Biochemist: The target is a bacterial DnaJ domain-containing protein: KESEQIKIDKAYKLLNVSQGEELSEIKKRFKKLLYKYHPDRVYNQGQEVVDKYTLTFQSIQAAFETIQADKSTQTTLRAS

The starting antibody Fv, numbered sequentially along each chain, is: VH: QVQLVQSGAEVKKPGSSVKVSCKASGGSLSKYFVSWVRQAPGQGLEWMGGITPKYNITNYAQKFQGRVTITADESSAYMELSSLRSEDTAVYYCATGDTNYINGPLEYWGQGTLVTVSS VL: DIQMTQSPSTLSASVGDRVTITCRASQNVYAALAWYQQKPGKAPNLLIYKASTLQTGVPSRFSGSGSGTEFTLTISSLQPDDLATYYCQQYDDPSTFGQGTKVEVK

Predicted structure:
Amino acid sequence: KESEQIKIDKAYKLLNVSQGEELSEIKKRFKKLLYKYHPDRVYNQGQEVVDKYTLTFQSIQAAFETIQADKSTQTTLRAS
Amino acid sequence: QVQLVQSGAEVKKPGSSVKVSCKASGGSLSKYFVSWVRQAPGQGLEWMGGITPKYNITNYAQKFQGRVTITADESSAYMELSSLRSEDTAVYYCATGDTNYINGPLEYWGQGTLVTVSS
Amino acid sequence: DIQMTQSPSTLSASVGDRVTITCRASQNVYAALAWYQQKPGKAPNLLIYKASTLQTGVPSRFSGSGSGTEFTLTISSLQPDDLATYYCQQYDDPSTFGQGTKVEVK
């Protein structure tokens, strides 16, 4: 219970979006962040930088997946 | 490794639309992004757009914005080009790679689909 | 869209020659650059990605260099199997191909 709501809150914070924003707007932010942190951008800057970008990229993906699931639950509850 | 199998050749009249499919052999597109690249006879490669199926995120080249629609389901991606002209006669490729969910180099290519636009 | 300009458009060379092809981007694409080889009637094959990383199975006579806006593909000793058209591709935002360089036998 604690870890799930904390995980959800952290996901929205990581993407710098509010929980009230529509998924379509959140997707735009997500897309920009994935391009910004693509590890191939920094391949020539040393393994330490590449690793940092890779972890950030993966964190952004996980956050968006959490947000997608949260939005799907909200939609299902409203429709029922 | 993934194999991409595309739909067959098409002959179309000007003003119509074409939809080309691209199926991942025996699997899911959830770990891939898919790009559509065309090549007119004797010409170079032209990136048209792409999709990240897991997130349903699309991008289109400016030249094709408004005429192209790229979609996907779990095992296939689709590219639809509308308002066809003779200049759209080309081989259309789908292509993807193992860079997890967004953009990257194009390691795997479909066999190509010839679309001929003629009166 | 980012423009990618290859030079030369056509290159004539003999077997054994060192071949150099350049690709210039209209803006910084970092190291997000790939090179492809295409033979007539076939889909392109990936040669190099991340500007300088050789794809598995590609002969070591191929190499890539550069970052930012200027990139080079080098074939250290041209072989008959290397006669093809070569394309660069930026995949930083979102993707653009160069116009191609056709390598012919002299």

Structural biologist: Every structure and outcome here is a computed prediction, untested by experiment.

Biochemist: The first design combines heavy N56Q in CDR-H2 with light Y30E in CDR-L1. Heavy Asn56 grazes target Lys27, and light Tyr30 rests against target Arg41. How would you classify the effect on binding?

Structural biologist: Decreased, in the prediction. Heavy Gln56 remains peripheral. Light Glu30 adds a salt bridge to Arg41, but light Thr53 loses its hydrogen bond to target Tyr43. The charge pair may be poor compensation for an aromatic ring.

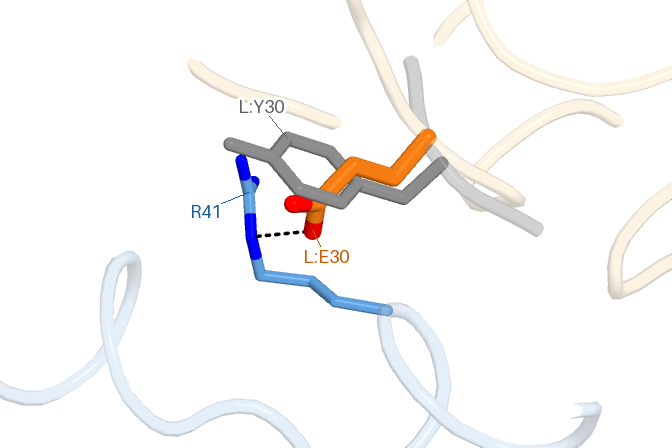
Light Y30E beside target Arg41, with the old side chain gray, the new one orange and the target blue. Only one of the repeated predictions is pictured each time, with dashes for its possible hydrogen bonds; the text goes by what most predictions agree on, which may be fewer bonds.

Biochemist: Heavy Lys54 forms a salt bridge with target Glu65, while heavy Asn100 in CDR-H3 brushes target Phe57 and Gln61. Do heavy K54R and N100H make a stronger partner?

Structural biologist: No, an equivalent one is predicted. Arginine preserves the bridge and histidine lies against target His38, so either positive side chain seems acceptable at heavy 54.

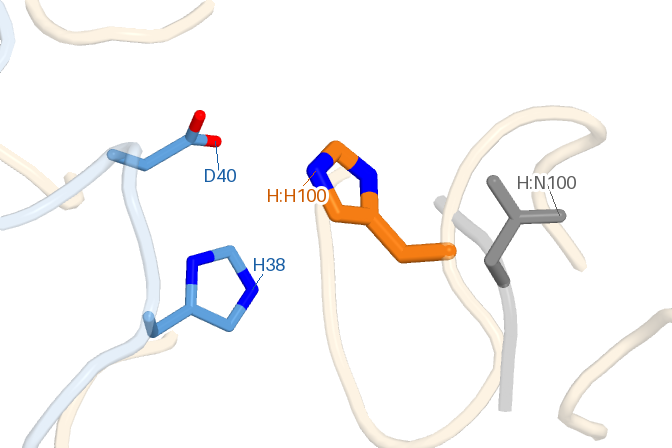
Heavy N100H with target His38 and Asp40.

Biochemist: Heavy Thr58 has a backbone hydrogen bond with target Lys31, and heavy Ile102 packs against target Leu34 and Tyr35. Say whether heavy T58S with I102E raises binding.

Structural biologist: It doesn't; it lowers predicted binding. Both new residues merely skim Lys31, and heavy Asn59 loses its hydrogen bond to Tyr35. A carboxylate probably suits that hydrophobic patch poorly.

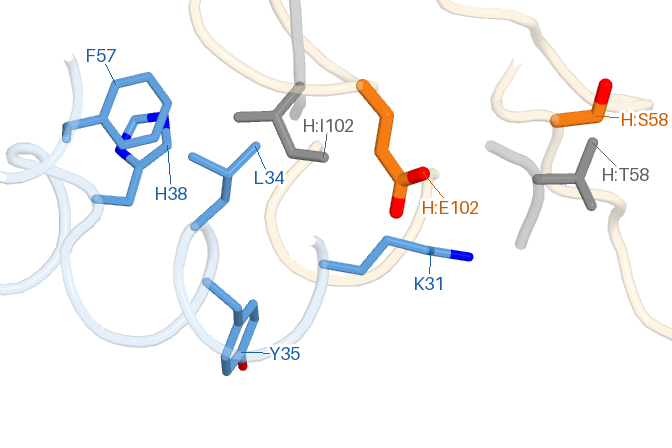
Heavy I102E and T58S with target Lys31, Leu34 and Tyr35.

Biochemist: Heavy K54N replaces the lysine paired with target Glu65, and heavy P105N a proline just reaching target Asp40. Should we expect improvement?

Structural biologist: No, expect a steep decline. No reliable binding pose emerges, so contacts can't explain it. Losing the charge or loosening CDR-H3 could each contribute.

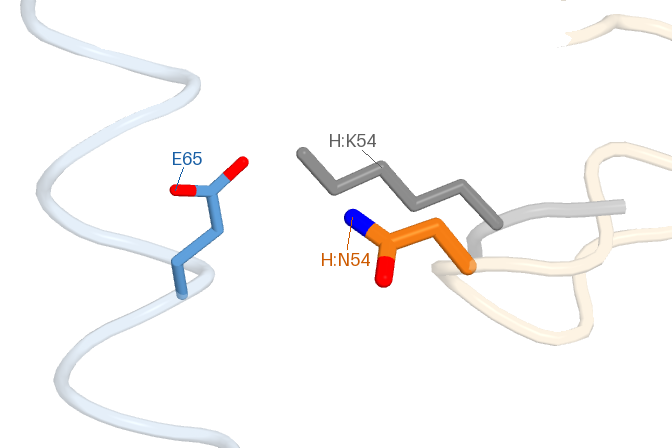
Heavy K54N with target Glu65.

Biochemist: Heavy Asn56 only grazes target Lys27, as light Pro94 in CDR-L3 does target Tyr35. Are heavy N56D and light P94T likely to reinforce the interaction?

Structural biologist: No, it is predicted to stay about level. The aspartate gains a salt bridge and backbone hydrogen bond with Lys27, while the threonine stays marginal. Heavy Asn103 loses a backbone bond to target His38, perhaps offsetting the gain. The start remains the baseline.

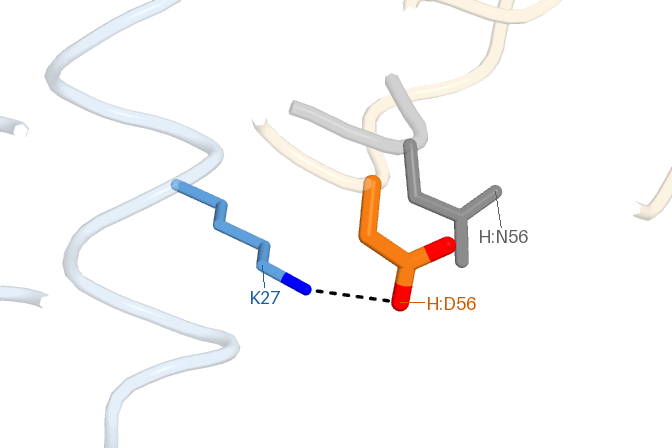
Heavy N56D with target Lys27.

Biochemist: Heavy Thr58 has its backbone bond with target Lys31, and light Asp92 a salt bridge with target Arg41. What are heavy T58F and light D92L likely to do?

Structural biologist: Diminish modelled binding. The backbone bond survives, but the leucine trades the bridge for packing against target Tyr35. Heavy Tyr55 and Asn59 also lose hydrogen bonds, suggesting that CDR-H2 sits less well.

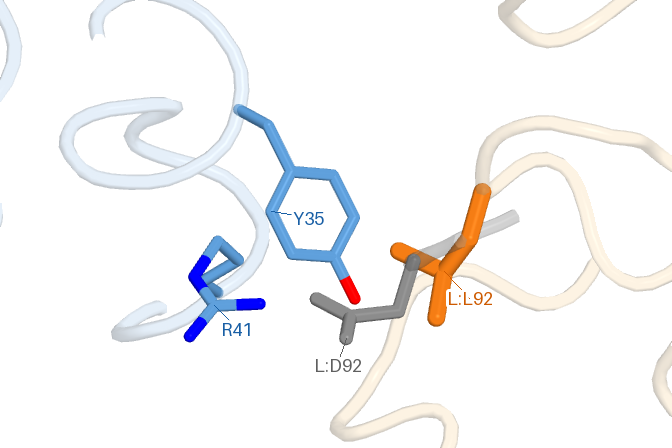
Light D92L with target Tyr35 and Arg41.

Biochemist: Heavy Tyr55 packs against target Phe30, Phe64 and Glu65, and hydrogen-bonds with Glu65 and, through backbone, Lys27. Light Pro94 brushes target Tyr35. Classify heavy Y55S with light P94D.

Structural biologist: Predicted binding is sharply decreased, with no dependable pose to inspect. Serine presumably cannot fill the ring's place among the phenylalanines, though the aspartate may contribute.

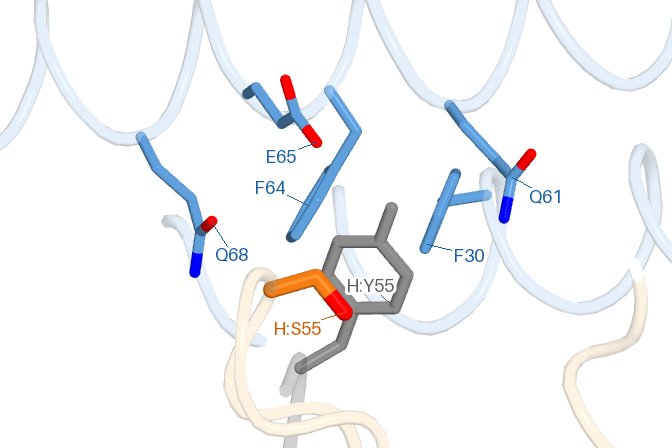
Heavy Y55S with target Phe30, Phe64 and Glu65.

Biochemist: Now heavy N56D, at the edge of target Lys27, comes with light A31I. Light Ala31 makes only glancing contact with target Asp40, Arg41, Tyr43 and Asn44. Is this a stronger partner?

Structural biologist: Yes, a stronger one is predicted, and it becomes the baseline. Heavy Asp56 again pairs with Lys27. Light Ile31 packs against Asp40 and Tyr43, and light Tyr30 and Ser67 also engage Tyr43, although some heavy-chain hydrogen bonds go. Since the earlier N56D design was level, filling space at light 31 plausibly helps, but that mutation isn't isolated.

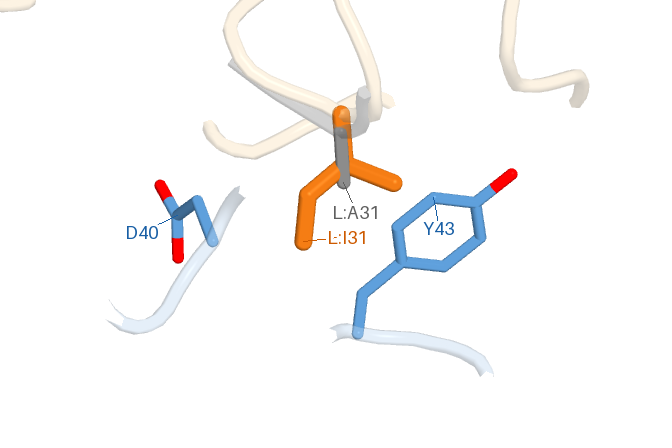
Light A31I with target Asp40 and Tyr43, the old binder laid onto the new pose.

Biochemist: Heavy Ser30 in CDR-H1 has no stable target contact, and light Asp93 now lies against target Tyr35. Does heavy S30N with light D93K raise binding?

Structural biologist: It doesn't; predicted binding is flat. The asparagine stays out of contact, and the lysine sits near the like charge of target Arg41. The contacts don't explain why that is tolerated.

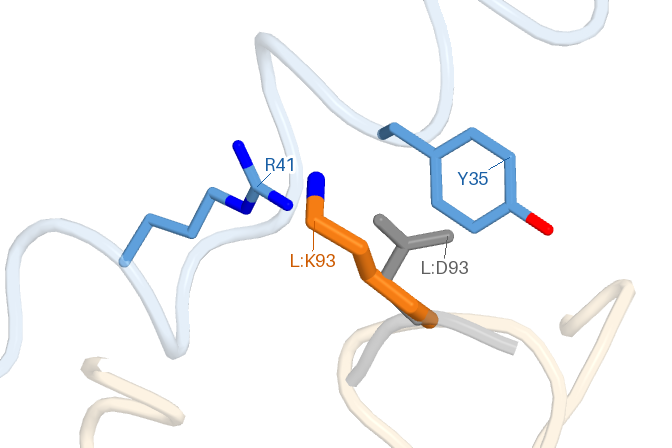
Light D93K with target Tyr35 and Arg41.

Biochemist: Light Asp93 touches target Tyr35, while light Pro94 now makes no lasting contact. If we introduced light D93E and P94T, should the binder improve?

Structural biologist: Yes, improvement is expected, and both mutations join the baseline. Light Glu93 keeps the Tyr35 packing, adds a backbone hydrogen bond there and forms a salt bridge with target Arg41. Heavy Asn59 regains its bond to Tyr35. Glutamate's extra reach probably helps, though the threonine could shape the loop without touching the target.

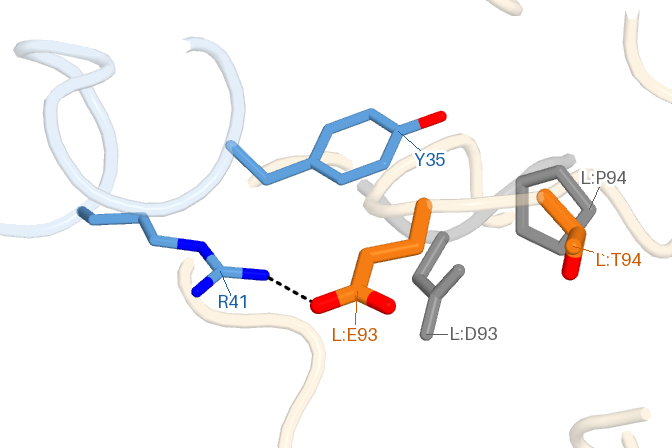
Light D93E and P94T with target Tyr35 and Arg41.

Biochemist: Heavy Asp56 has a salt bridge and backbone bond with target Lys27, and light Tyr30 lies against target Arg41 and Tyr43. Would heavy D56Q with light Y30H reinforce the interaction?

Structural biologist: No, it is predicted to be undermined. Glutamine keeps the backbone bond but loses the bridge, and histidine covers the same residues with a smaller ring. Either could be costly; both designs replacing light Tyr30 also change heavy 56.

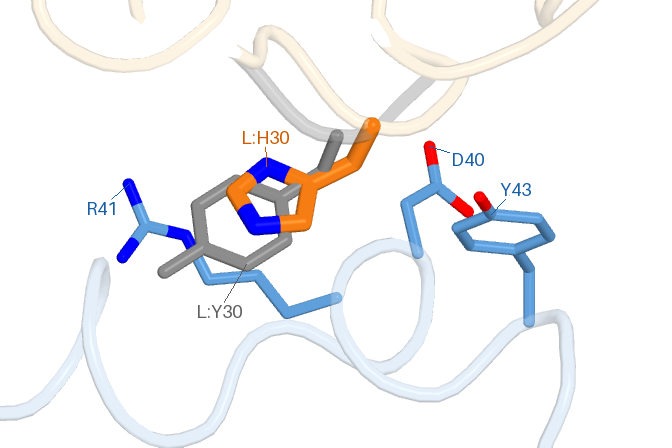
Light Y30H with target Asp40, Arg41 and Tyr43.

Biochemist: Heavy Tyr55 now contacts target Phe30, Gln61, Phe64, Glu65 and Gln68, and light Asp92 pairs with target Arg41. What is heavy Y55S with light D92Q likely to do?

Structural biologist: Greatly diminish predicted binding. Serine retains only Phe64 packing and a backbone bond with Gln68. Glutamine gives up the bridge to pack and hydrogen-bond with target Tyr35. Both Y55S designs fall steeply with different accompanying mutations, which points to the missing ring.

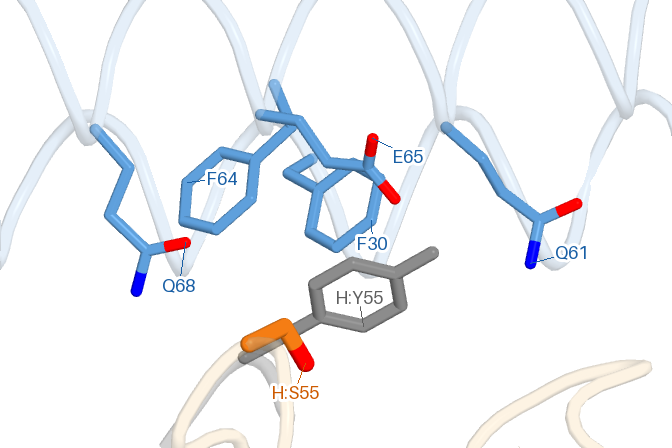
Heavy Y55S with target Phe30, Gln61, Phe64, Glu65 and Gln68.

Biochemist: Heavy Asn59 hydrogen-bonds to target Lys31 and Tyr35, and light Asp92 still pairs with target Arg41. How would you classify heavy N59F with light D92W?

Structural biologist: Essentially unchanged in the model. Phenylalanine leans on Lys31, and tryptophan spreads across target Tyr35, His38 and Arg41. Broader packing may repay the lost polar bonds, so the bridge from light 92 appears replaceable.

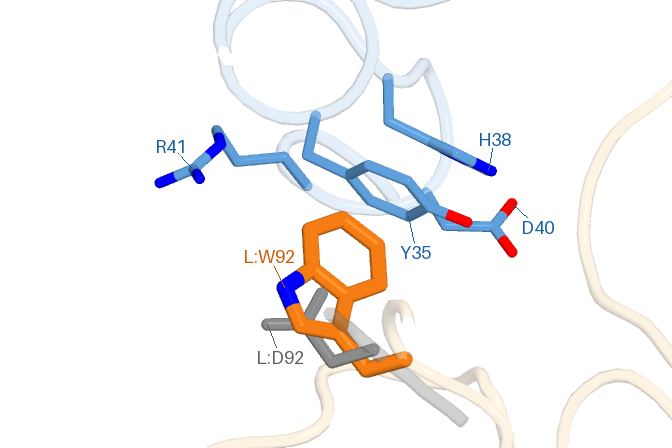
Light D92W with target Tyr35, His38 and Arg41.

Biochemist: In CDR-H3, heavy Thr99 just reaches target Gln61, and heavy Leu106 has no persistent target contact. Do heavy T99I and L106F give a stronger partner?

Structural biologist: Yes, a stronger one is predicted, and both carry forward. Neither gains direct contact, but heavy Asn100 now packs against target Phe57 and hydrogen-bonds to Gln61, while heavy Asn103 bonds to target Tyr35. The larger hydrophobic side chains may brace the loop.

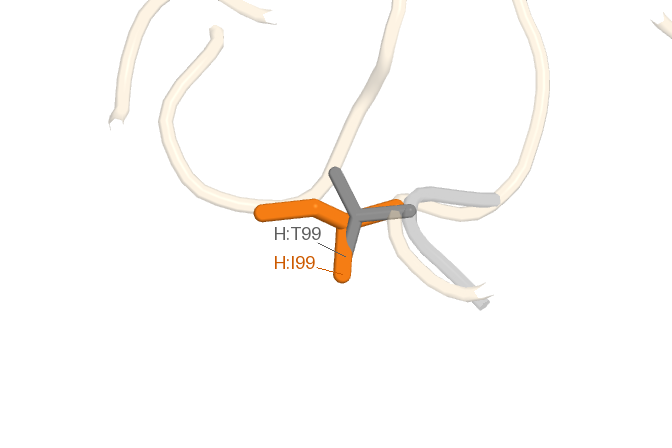
Heavy T99I, with no target residue close enough to be drawn.

Biochemist: Heavy Ile99 skims target Gln61, while heavy Tyr101 packs against target His38 and hydrogen-bonds to Asp40. Say whether heavy I99T with Y101L raises binding.

Structural biologist: It doesn't; modelled binding drops. Neither new residue holds a target contact, heavy Asn100 leaves target Phe57, and heavy Asn103 loses its bond to target Tyr35. Leucine lacks tyrosine's ring and hydroxyl, and the reversion may also unsettle the loop.

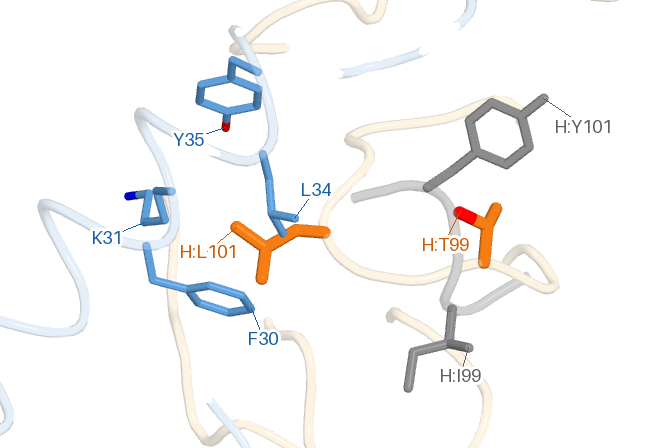
Heavy Y101L and I99T with target Phe30, Lys31, Leu34 and Tyr35, the old binder laid onto the new pose.

Biochemist: Which design is best overall?

Structural biologist: The one carrying heavy N56D, T99I and L106F with light A31I, D93E and P94T. It is predicted to bind far better than the start, with a confidently modelled interface: VH: QVQLVQSGAEVKKPGSSVKVSCKASGGSLSKYFVSWVRQAPGQGLEWMGGITPKYDITNYAQKFQGRVTITADESSAYMELSSLRSEDTAVYYCATGDINYINGPFEYWGQGTLVTVSS VL: DIQMTQSPSTLSASVGDRVTITCRASQNVYIALAWYQQKPGKAPNLLIYKASTLQTGVPSRFSGSGSGTEFTLTISSLQPDDLATYYCQQYDETSTFGQGTKVEVK

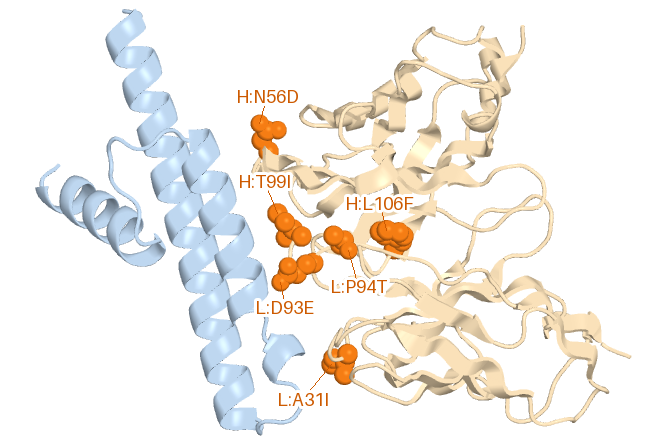
The whole final complex, with the target pale blue, the binder pale orange and side chains that differ from the start as orange spheres.

Biochemist: What does this target want from a binder?

Structural biologist: The predictions favor hydrophobic packing flanked by complementary charges, though mutations always come in pairs, so individual roles are inferred. On the target's helices, they favor heavy Tyr55 against Phe30 and Phe64, heavy Ile102 against Leu34 and Tyr35, a positive heavy 54 facing Glu65, and aspartate at heavy 56 facing Lys27. Heavy Tyr101 suits target His38 and Asp40, with bulky hydrophobic residues at heavy 99 and 106 perhaps supporting its loop.

Around target Asp40, Arg41 and Tyr43, they favor light Tyr30 and Ile31, glutamate at light 93, and aspartate or possibly tryptophan at light 92. They argue against shrinking heavy Tyr55, replacing the other contacting tyrosines, neutralizing heavy 54 or putting a charge at heavy 102. An added salt bridge does not by itself guarantee better predicted binding.